The target is a chorismate mutase from Anaeromyxobacter, or possibly one domain of it: MRGIRGATQIDANSVLAMEDGVAELCHAINDANGITQDEIVWAIFTVTHDLDADFPARAARVKGGWDRVPMICSREVPVPGSLPRTVRVLAHVDSGTPADARHVYLRGAKVLRPDLHK

The starting design is an 84-residue minibinder: GLKVNVKIDIDKDKLYVRIEVENEGESEEEFEKKLQKLEDWGKKQGYKAETYKDVVGLAIDANGDLEKAKADFDKALAAFKAAQ

In silico complex, binder last:
Amino acid sequence: MRGIRGATQIDANSVLAMEDGVAELCHAINDANGITQDEIVWAIFTVTHDLDADFPARAARVKGGWDRVPMICSREVPVPGSLPRTVRVLAHVDSGTPADARHVYLRGAKVLRPDLHK
Amino acid sequence: GLKVNVKIDIDKDKLYVRIEVENEGESEEEFEKKLQKLEDWGKKQGYKAETYKDVVGLAIDANGDLEKAKADFDKALAAFKAAQ
Repeated sequence: MRGIRGATQIDANSVLAMEDGVAELCHAINDANGITQDEIVWAIFTVTHDLDADFPARAARVKGGWDRVPMICSREVPVPGSLPRTVRVLAHVDSGTPADARHVYLRGAKVLRPDLHK
Repeated sequence: GLKVNVKIDIDKDKLYVRIEVENEGESEEEFEKKLQKLEDWGKKQGYKAETYKDVVGLAIDANGDLEKAKADFDKALAAFKAAQ
């Protein structure tokens, strides 16, 4: 079992932008870790306070291929100077083969982890 | 000159730095060159660097000495800004 972290930056506070960004993030997490949604036990999303047009968990279900994954959403801690329009996810994964977690930071969230960039 | 806002987060033996660069009325092309110069400077210091829009993110290995790493970063950035 392992925890996989992900993050991305949503282009605008809108349903379509949330769908596009979250779908990309979900697919990238699956691809980078060689998993399917059935190996995801649960996931928790957070959103920065400037994102209130949609639920990232809804976007993950309808566009991200995570329609069977138990998920909740929460607001991120509103630390001043934090990166805006940011969606973060923590996924708890149980795969049959032990592997190191490959954390996924996309779009503007790449500036949070320049050391993980590919 | 170069106006920036800097936020530093410490996690384990690394500094994660975000440098937000102010657009002072330059053209998009001039602003992008300004960002590229800052990213290139960061790489020359030995940092991992990523740029997105108006932010340059750096990851700095502290090599067991977070205070020295932060002091070295502060000095290097100040020198870079003075040269602009």

The site centers on the target's helical stretch from Gly108 to Asp115, with His117 just beyond. It also takes in the loop from Val79 to Arg85 and the strand residues Arg5 and Gln9. The binder faces it with a four-stranded sheet. Mutations always refer to the binder, and each variant is built on and compared with the best design so far. All structures and effects here are computed, and none has been confirmed by experiment.

## Tyrosine 52

What does Y52S do to the third strand? The variant ranks better and becomes the best design so far. Tyr52 lay against the target's Arg107 and Gly108, whereas serine only grazes Gln9, Gly108 and Val111. Elsewhere, the binder's Arg18 leaves target Val111, and its Lys7 gains a hydrogen bond to the backbone of target Pro80. Removing the ring may let the sheet settle differently.

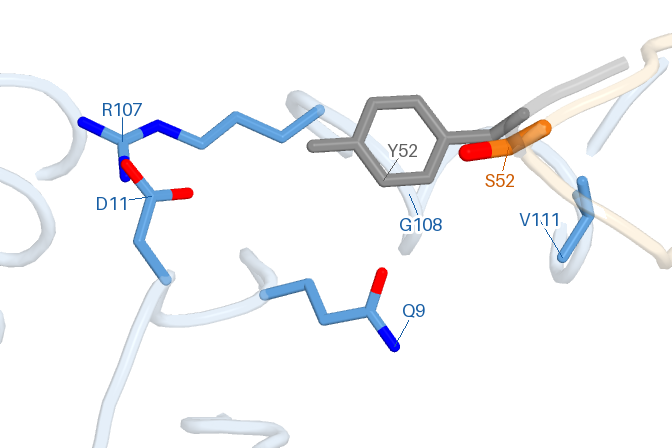
Y52S near target Arg107, Gly108 and Val111, with the old side chain gray, the new one orange and target residues blue. Throughout, dashed lines are the polar contacts of just the one model drawn; the discussion ignores those that don't recur across predictions.

## Alanine 59

How does A59H fare on the fourth strand? It is a far poorer predicted binder, with no reliable placement on the target. Ala59 sits against the target's Pro114 and Asp115, and a histidine ring probably needs more room than that spot offers.

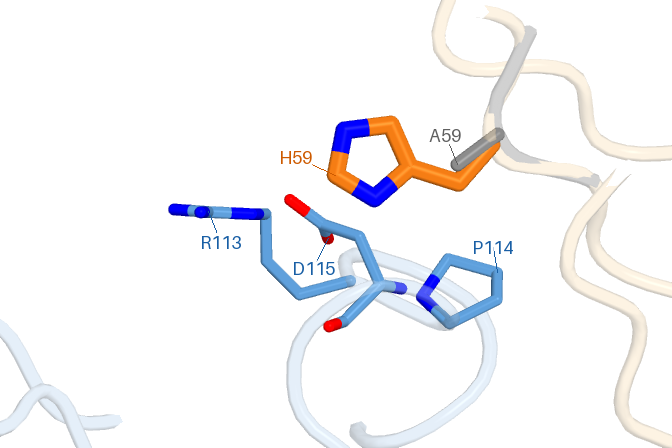
A59H laid onto the earlier pose, beside target Arg113, Pro114 and Asp115.

## A mutation in each strand

What comes of K7R+Y16Q+E50R+A59Y? The combination ranks far worse, and the predicted complex becomes uncertain. The binder's Tyr16 had hydrogen-bonded to target Arg113 and Asp115, which a shorter glutamine may not reach. Arg50 would bring positive charge toward target Lys110, and Tyr59 puts another ring where alanine sat. Any of these could contribute.

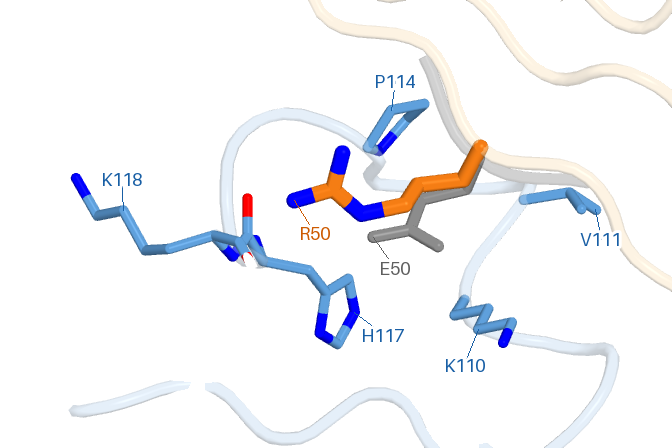
E50R laid onto the earlier pose, near target Lys110, Val111, Pro114 and His117.

## Larger side chains

And K7Y+Y16W+V55F+A59V? This set is computed to be strongly unfavorable, leaving no dependable binding mode. It adds bulk at binder position 7 by the target's Pro80 and Gly81, at 55 by Val111, and at 16 and 59 around Asp115. Crowding is plausible, as is the loss of the Tyr16 hydroxyl, but their effects cannot be separated.

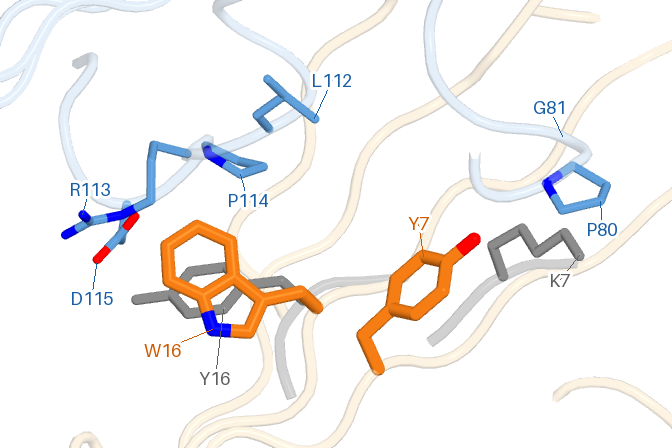
Y16W and K7Y laid onto the earlier pose, with target Pro80, Gly81, Arg113 and Asp115.

## Positions 11, 16, 57 and 58

Where does D11Y+Y16F+G57A+L58Q land? It is far inferior by the score, and its position on the target is unresolved. Tyr11 cannot keep the salt bridge from the binder's Asp11 to target Arg5, and Phe16 retains a ring without the hydrogen-bonding hydroxyl. The binder's Gly57 and Leu58 had only brushed the target, so the polar losses are likelier, though unproven, causes.

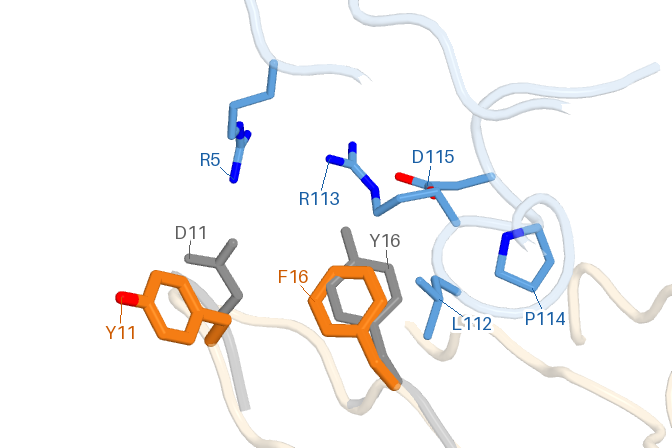
Y16F and D11Y laid onto the earlier pose, with target Arg5, Arg113 and Asp115.

## Lysine 7

What happens with K7L on the first strand? The result is a better predicted binder, and Leu7 is carried forward. Lysine had touched the target's Gly81 and hydrogen-bonded to the Pro80 backbone, while leucine rests against Val79. This nonpolar contact seems to be worth more than the hydrogen bond, even though the binder's Arg18 now lies near the like charge of target Arg88.

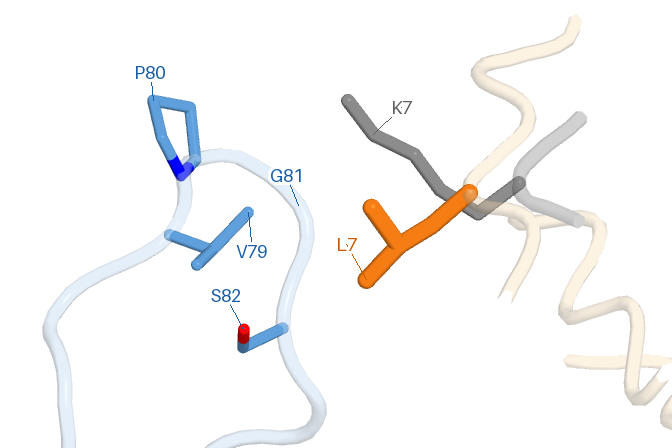
K7L beside the target loop from Val79 to Ser82.

## Sheet and helix together

How does R18V+K43Y+E50Q+A59S compare? It is superior by the score, and all four mutations are kept. Val18 removes the positive charge near target Arg88 and only skims Gly81 and Leu112. Gln50 gives up a salt bridge to target Lys110 but still lies against it and against Val111, Pro114 and His117. Ser59 keeps alanine's contacts, and helix position 43 has no lasting contact before or after.

The binder's Val55 also gains a contact with target Leu83, while Ser52 loses one with Gly108. Relief of charge repulsion may help, but no single mutation can take the credit.

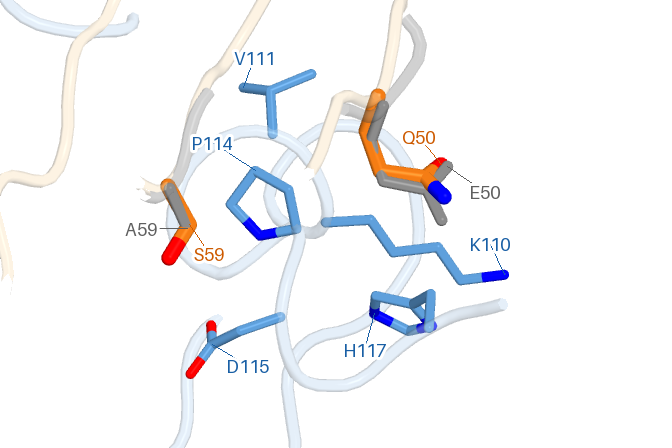
E50Q and A59S with target Lys110, Val111, Pro114, Asp115 and His117.

## Lysine 14

What is the effect of K14E on the second strand? The variant ranks worse. Lys14 formed a salt bridge with target Asp115, and glutamate makes no stable contact with the target. The reversal replaces an attractive pair with two acids, which likely explains the decline.

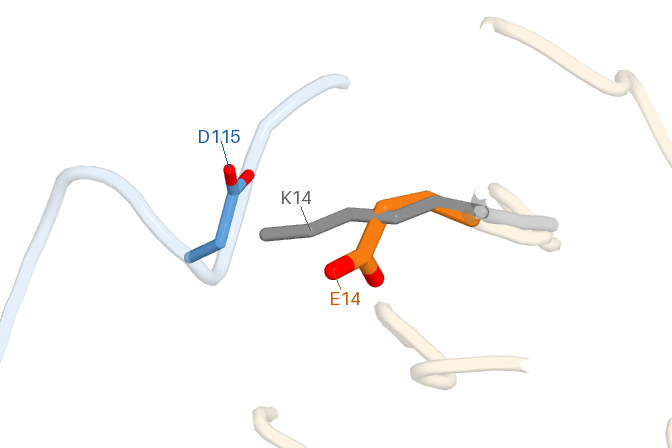
K14E near target Asp115.

## Leucine 7

How does L7D turn out? It is computed to be highly unfavorable, and the binder has no convincing pose. In the best design so far, Leu7 lies along the target's Val79, Gly81 and Ser82. Lysine and leucine both offer a run of nonpolar carbons, whereas aspartate holds its charge close to the backbone and probably suits this loop poorly.

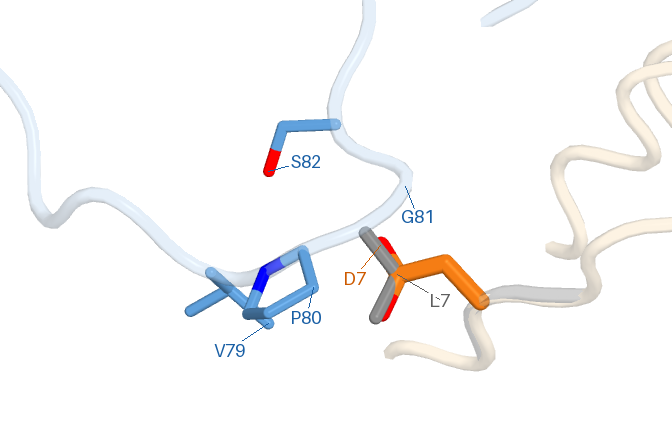
L7D laid onto the earlier pose, by target Val79, Pro80, Gly81 and Ser82.

## Serine 52

What follows from S52N? The variant is a much poorer predicted binder. Asparagine presses against target Gly108, which serine only grazed. Meanwhile, the binder's Leu7 loses target Val79 and Ser82, and its Asp11 loses the salt bridge to Arg5. As with the original tyrosine, a larger residue here may shift the sheet at the expense of distant contacts.

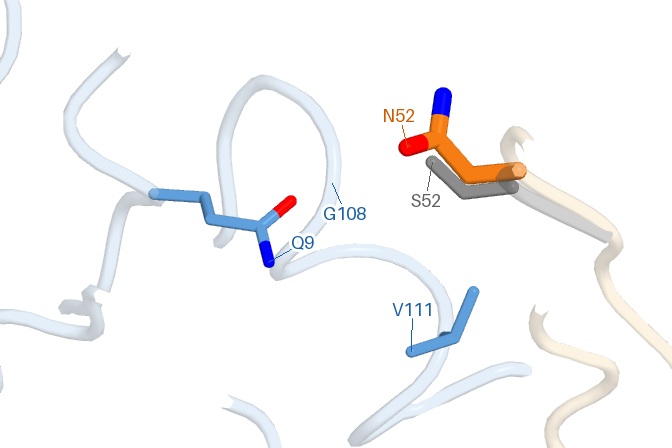
S52N with target Gln9, Gly108 and Val111.

## Leucine 58

What about L58V on the fourth strand? It is inferior by the score. Leucine made glancing contact with target Val111 and Pro114, and valine retains only the touch on Pro114. So small a difference does not clearly explain the result.

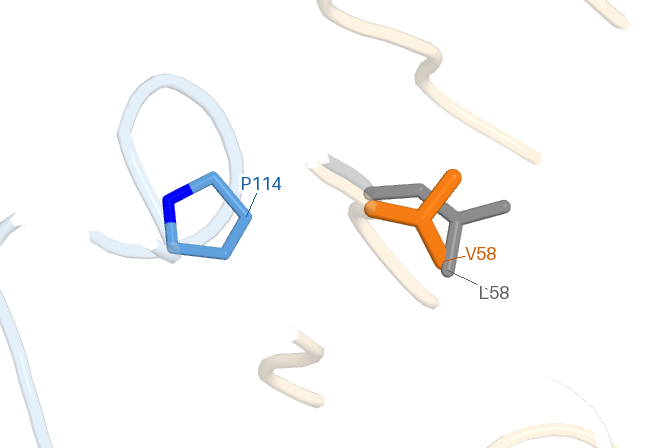
L58V near target Pro114.

## Positions 7, 16, 48 and 49

How does L7A+Y16K+K48E+A49F perform? It ranks far worse, with no trustworthy arrangement of the two chains. Ala7 offers less surface to target Val79, Lys16 would put positive charge near Arg113, and Glu48 would put negative charge near Asp115. Phe49 adds bulk where alanine just met target Pro114. The damage cannot be assigned to any one of them.

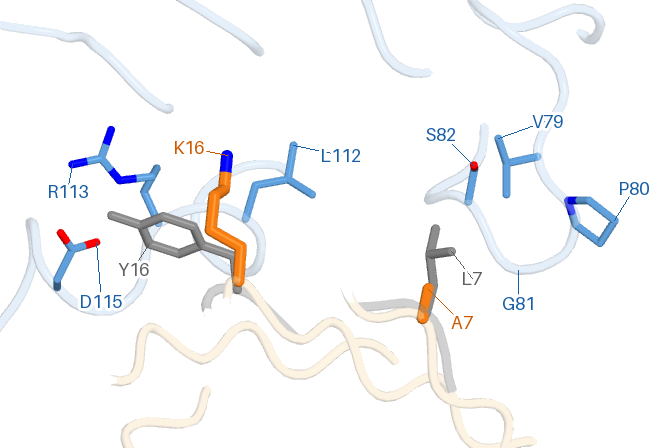
L7A and Y16K laid onto the earlier pose, with target Val79, Gly81, Arg113 and Asp115.

## Lysine 48

What does K48M do on the third strand? The prediction is strongly unfavorable, and the docking becomes unreliable. Lys48 lay against target Pro114 and Asp115. Methionine is similarly long but uncharged, which suggests that the positive charge matters near Asp115 even without a modelled salt bridge.

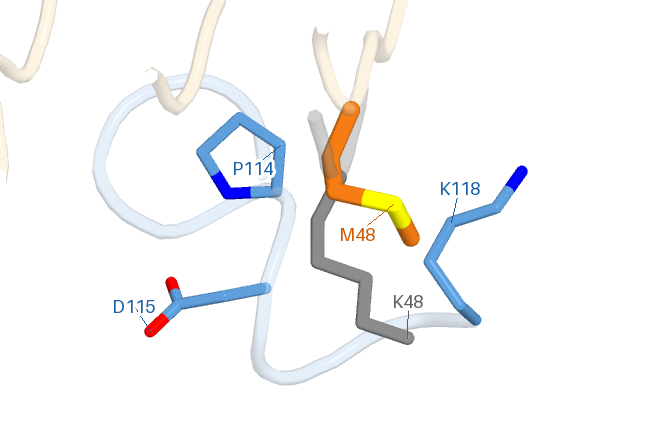
K48M with target Pro114, Asp115 and Lys118.

## Serine 59

How does S59K fare? It ranks much worse. Lysine touches target Pro114 and Asp115 just as serine did, but its neighbors suffer. The binder's Lys14 loses its salt bridge, Tyr16 stops packing against target Asp115, and Gln50 leaves target Lys110. Taken with A59H, this points to limited space at position 59, even for a charge that complements Asp115.

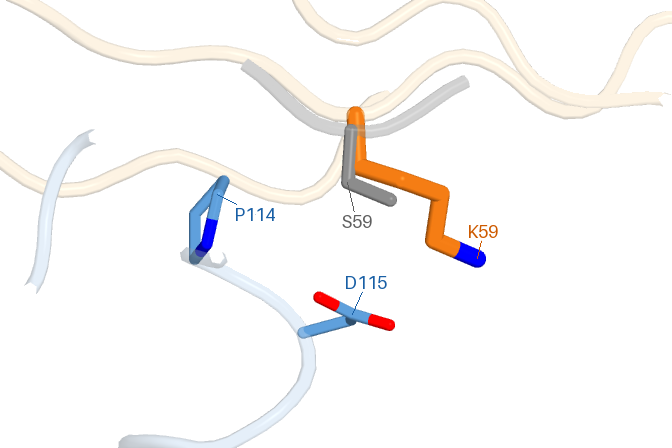
S59K beside target Pro114 and Asp115.

## Positions 16, 18, 51 and 55

What results from Y16K+V18L+T51S+V55I? This is a far poorer predicted binder. Lys16 loses tyrosine's hydrogen bonds to target Arg113 and Asp115 and sits near the like charge of Arg5, while the binder's Lys14 salt bridge also disappears. Leu18 gains packing against target Val111 and Leu112, Ile55 keeps Val111 but loses Leu83, and Ser51 grazes Val111 as threonine did. The disrupted polar network is a plausible cause, though no mutation is isolated.

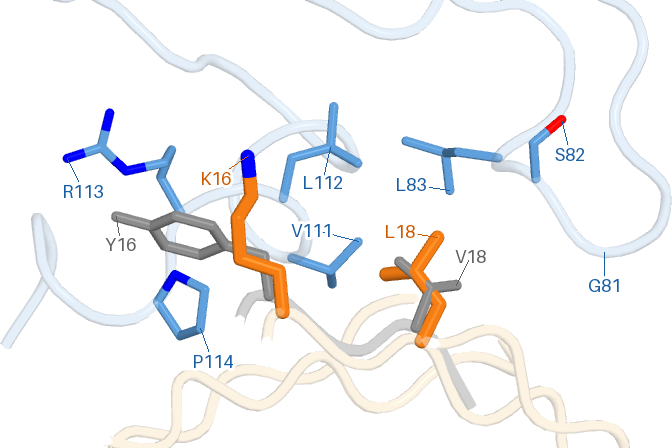
Y16K and V18L with target Val111, Leu112 and Arg113.

## Two acids, a proline and a glycine

Where does L7E+K14E+Q50P+V55G rank? It falls far below the best design so far, without a well-defined pose. It repeats the unfavorable K14E and again puts an acid by target Val79. Gly55 removes the side chain that met target Leu83 and Val111, and Pro50 could distort a strand that contacts Lys110, Val111, Pro114 and His117. Several problems probably add up.

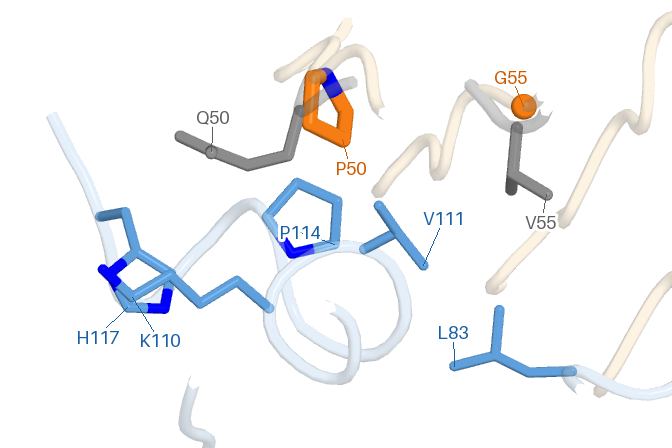
Q50P and V55G laid onto the earlier pose, with target Leu83, Lys110, Val111, Pro114 and His117.

## What this target wants

The best design overall carries K7L+R18V+K43Y+E50Q+Y52S+A59S. It ranks far better than the start and has a confidently predicted interface: GLKVNVLIDIDKDKLYVVIEVENEGESEEEFEKKLQKLEDWGYKQGYKAQTSKDVVGLSIDANGDLEKAKADFDKALAAFKAAQ

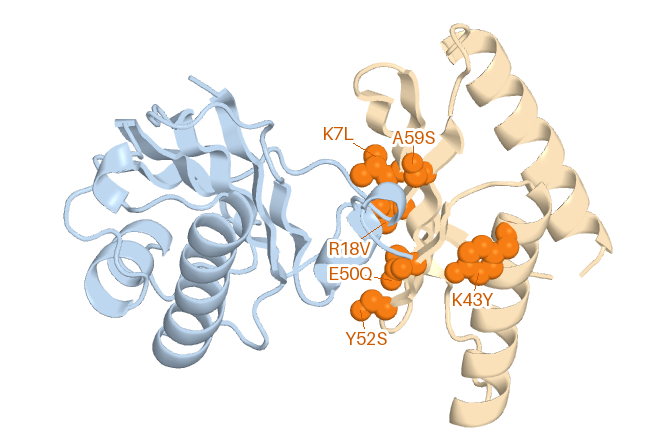
The final complex, with the target pale blue, the binder pale orange and the side chains that differ from the start as orange spheres.

The predictions favor a binder that surrounds the target's Asp115 with Lys14, Lys48 and Tyr16, the last also hydrogen-bonding to Arg113. Each lysine has support from a single mutation. Every variant replacing Tyr16 ranks far worse, although it is never changed alone.

Around that core, the favored design uses nonpolar Leu7 against the target's Val79 loop and Val55 against Leu83 and Val111. Its Gln50 spans target Lys110, Val111, Pro114 and His117, and its Asp11 pairs with Arg5. Valine at binder position 18 avoids a like charge near target Arg88, and leucine is preferred to valine at 58.

Small side chains do best in the predictions at binder positions 52 and 59: serine at the first, and serine or alanine at the second. The changes to avoid are added bulk at those two spots, an acid at position 7, and loss of the positive charge at 14 or 48.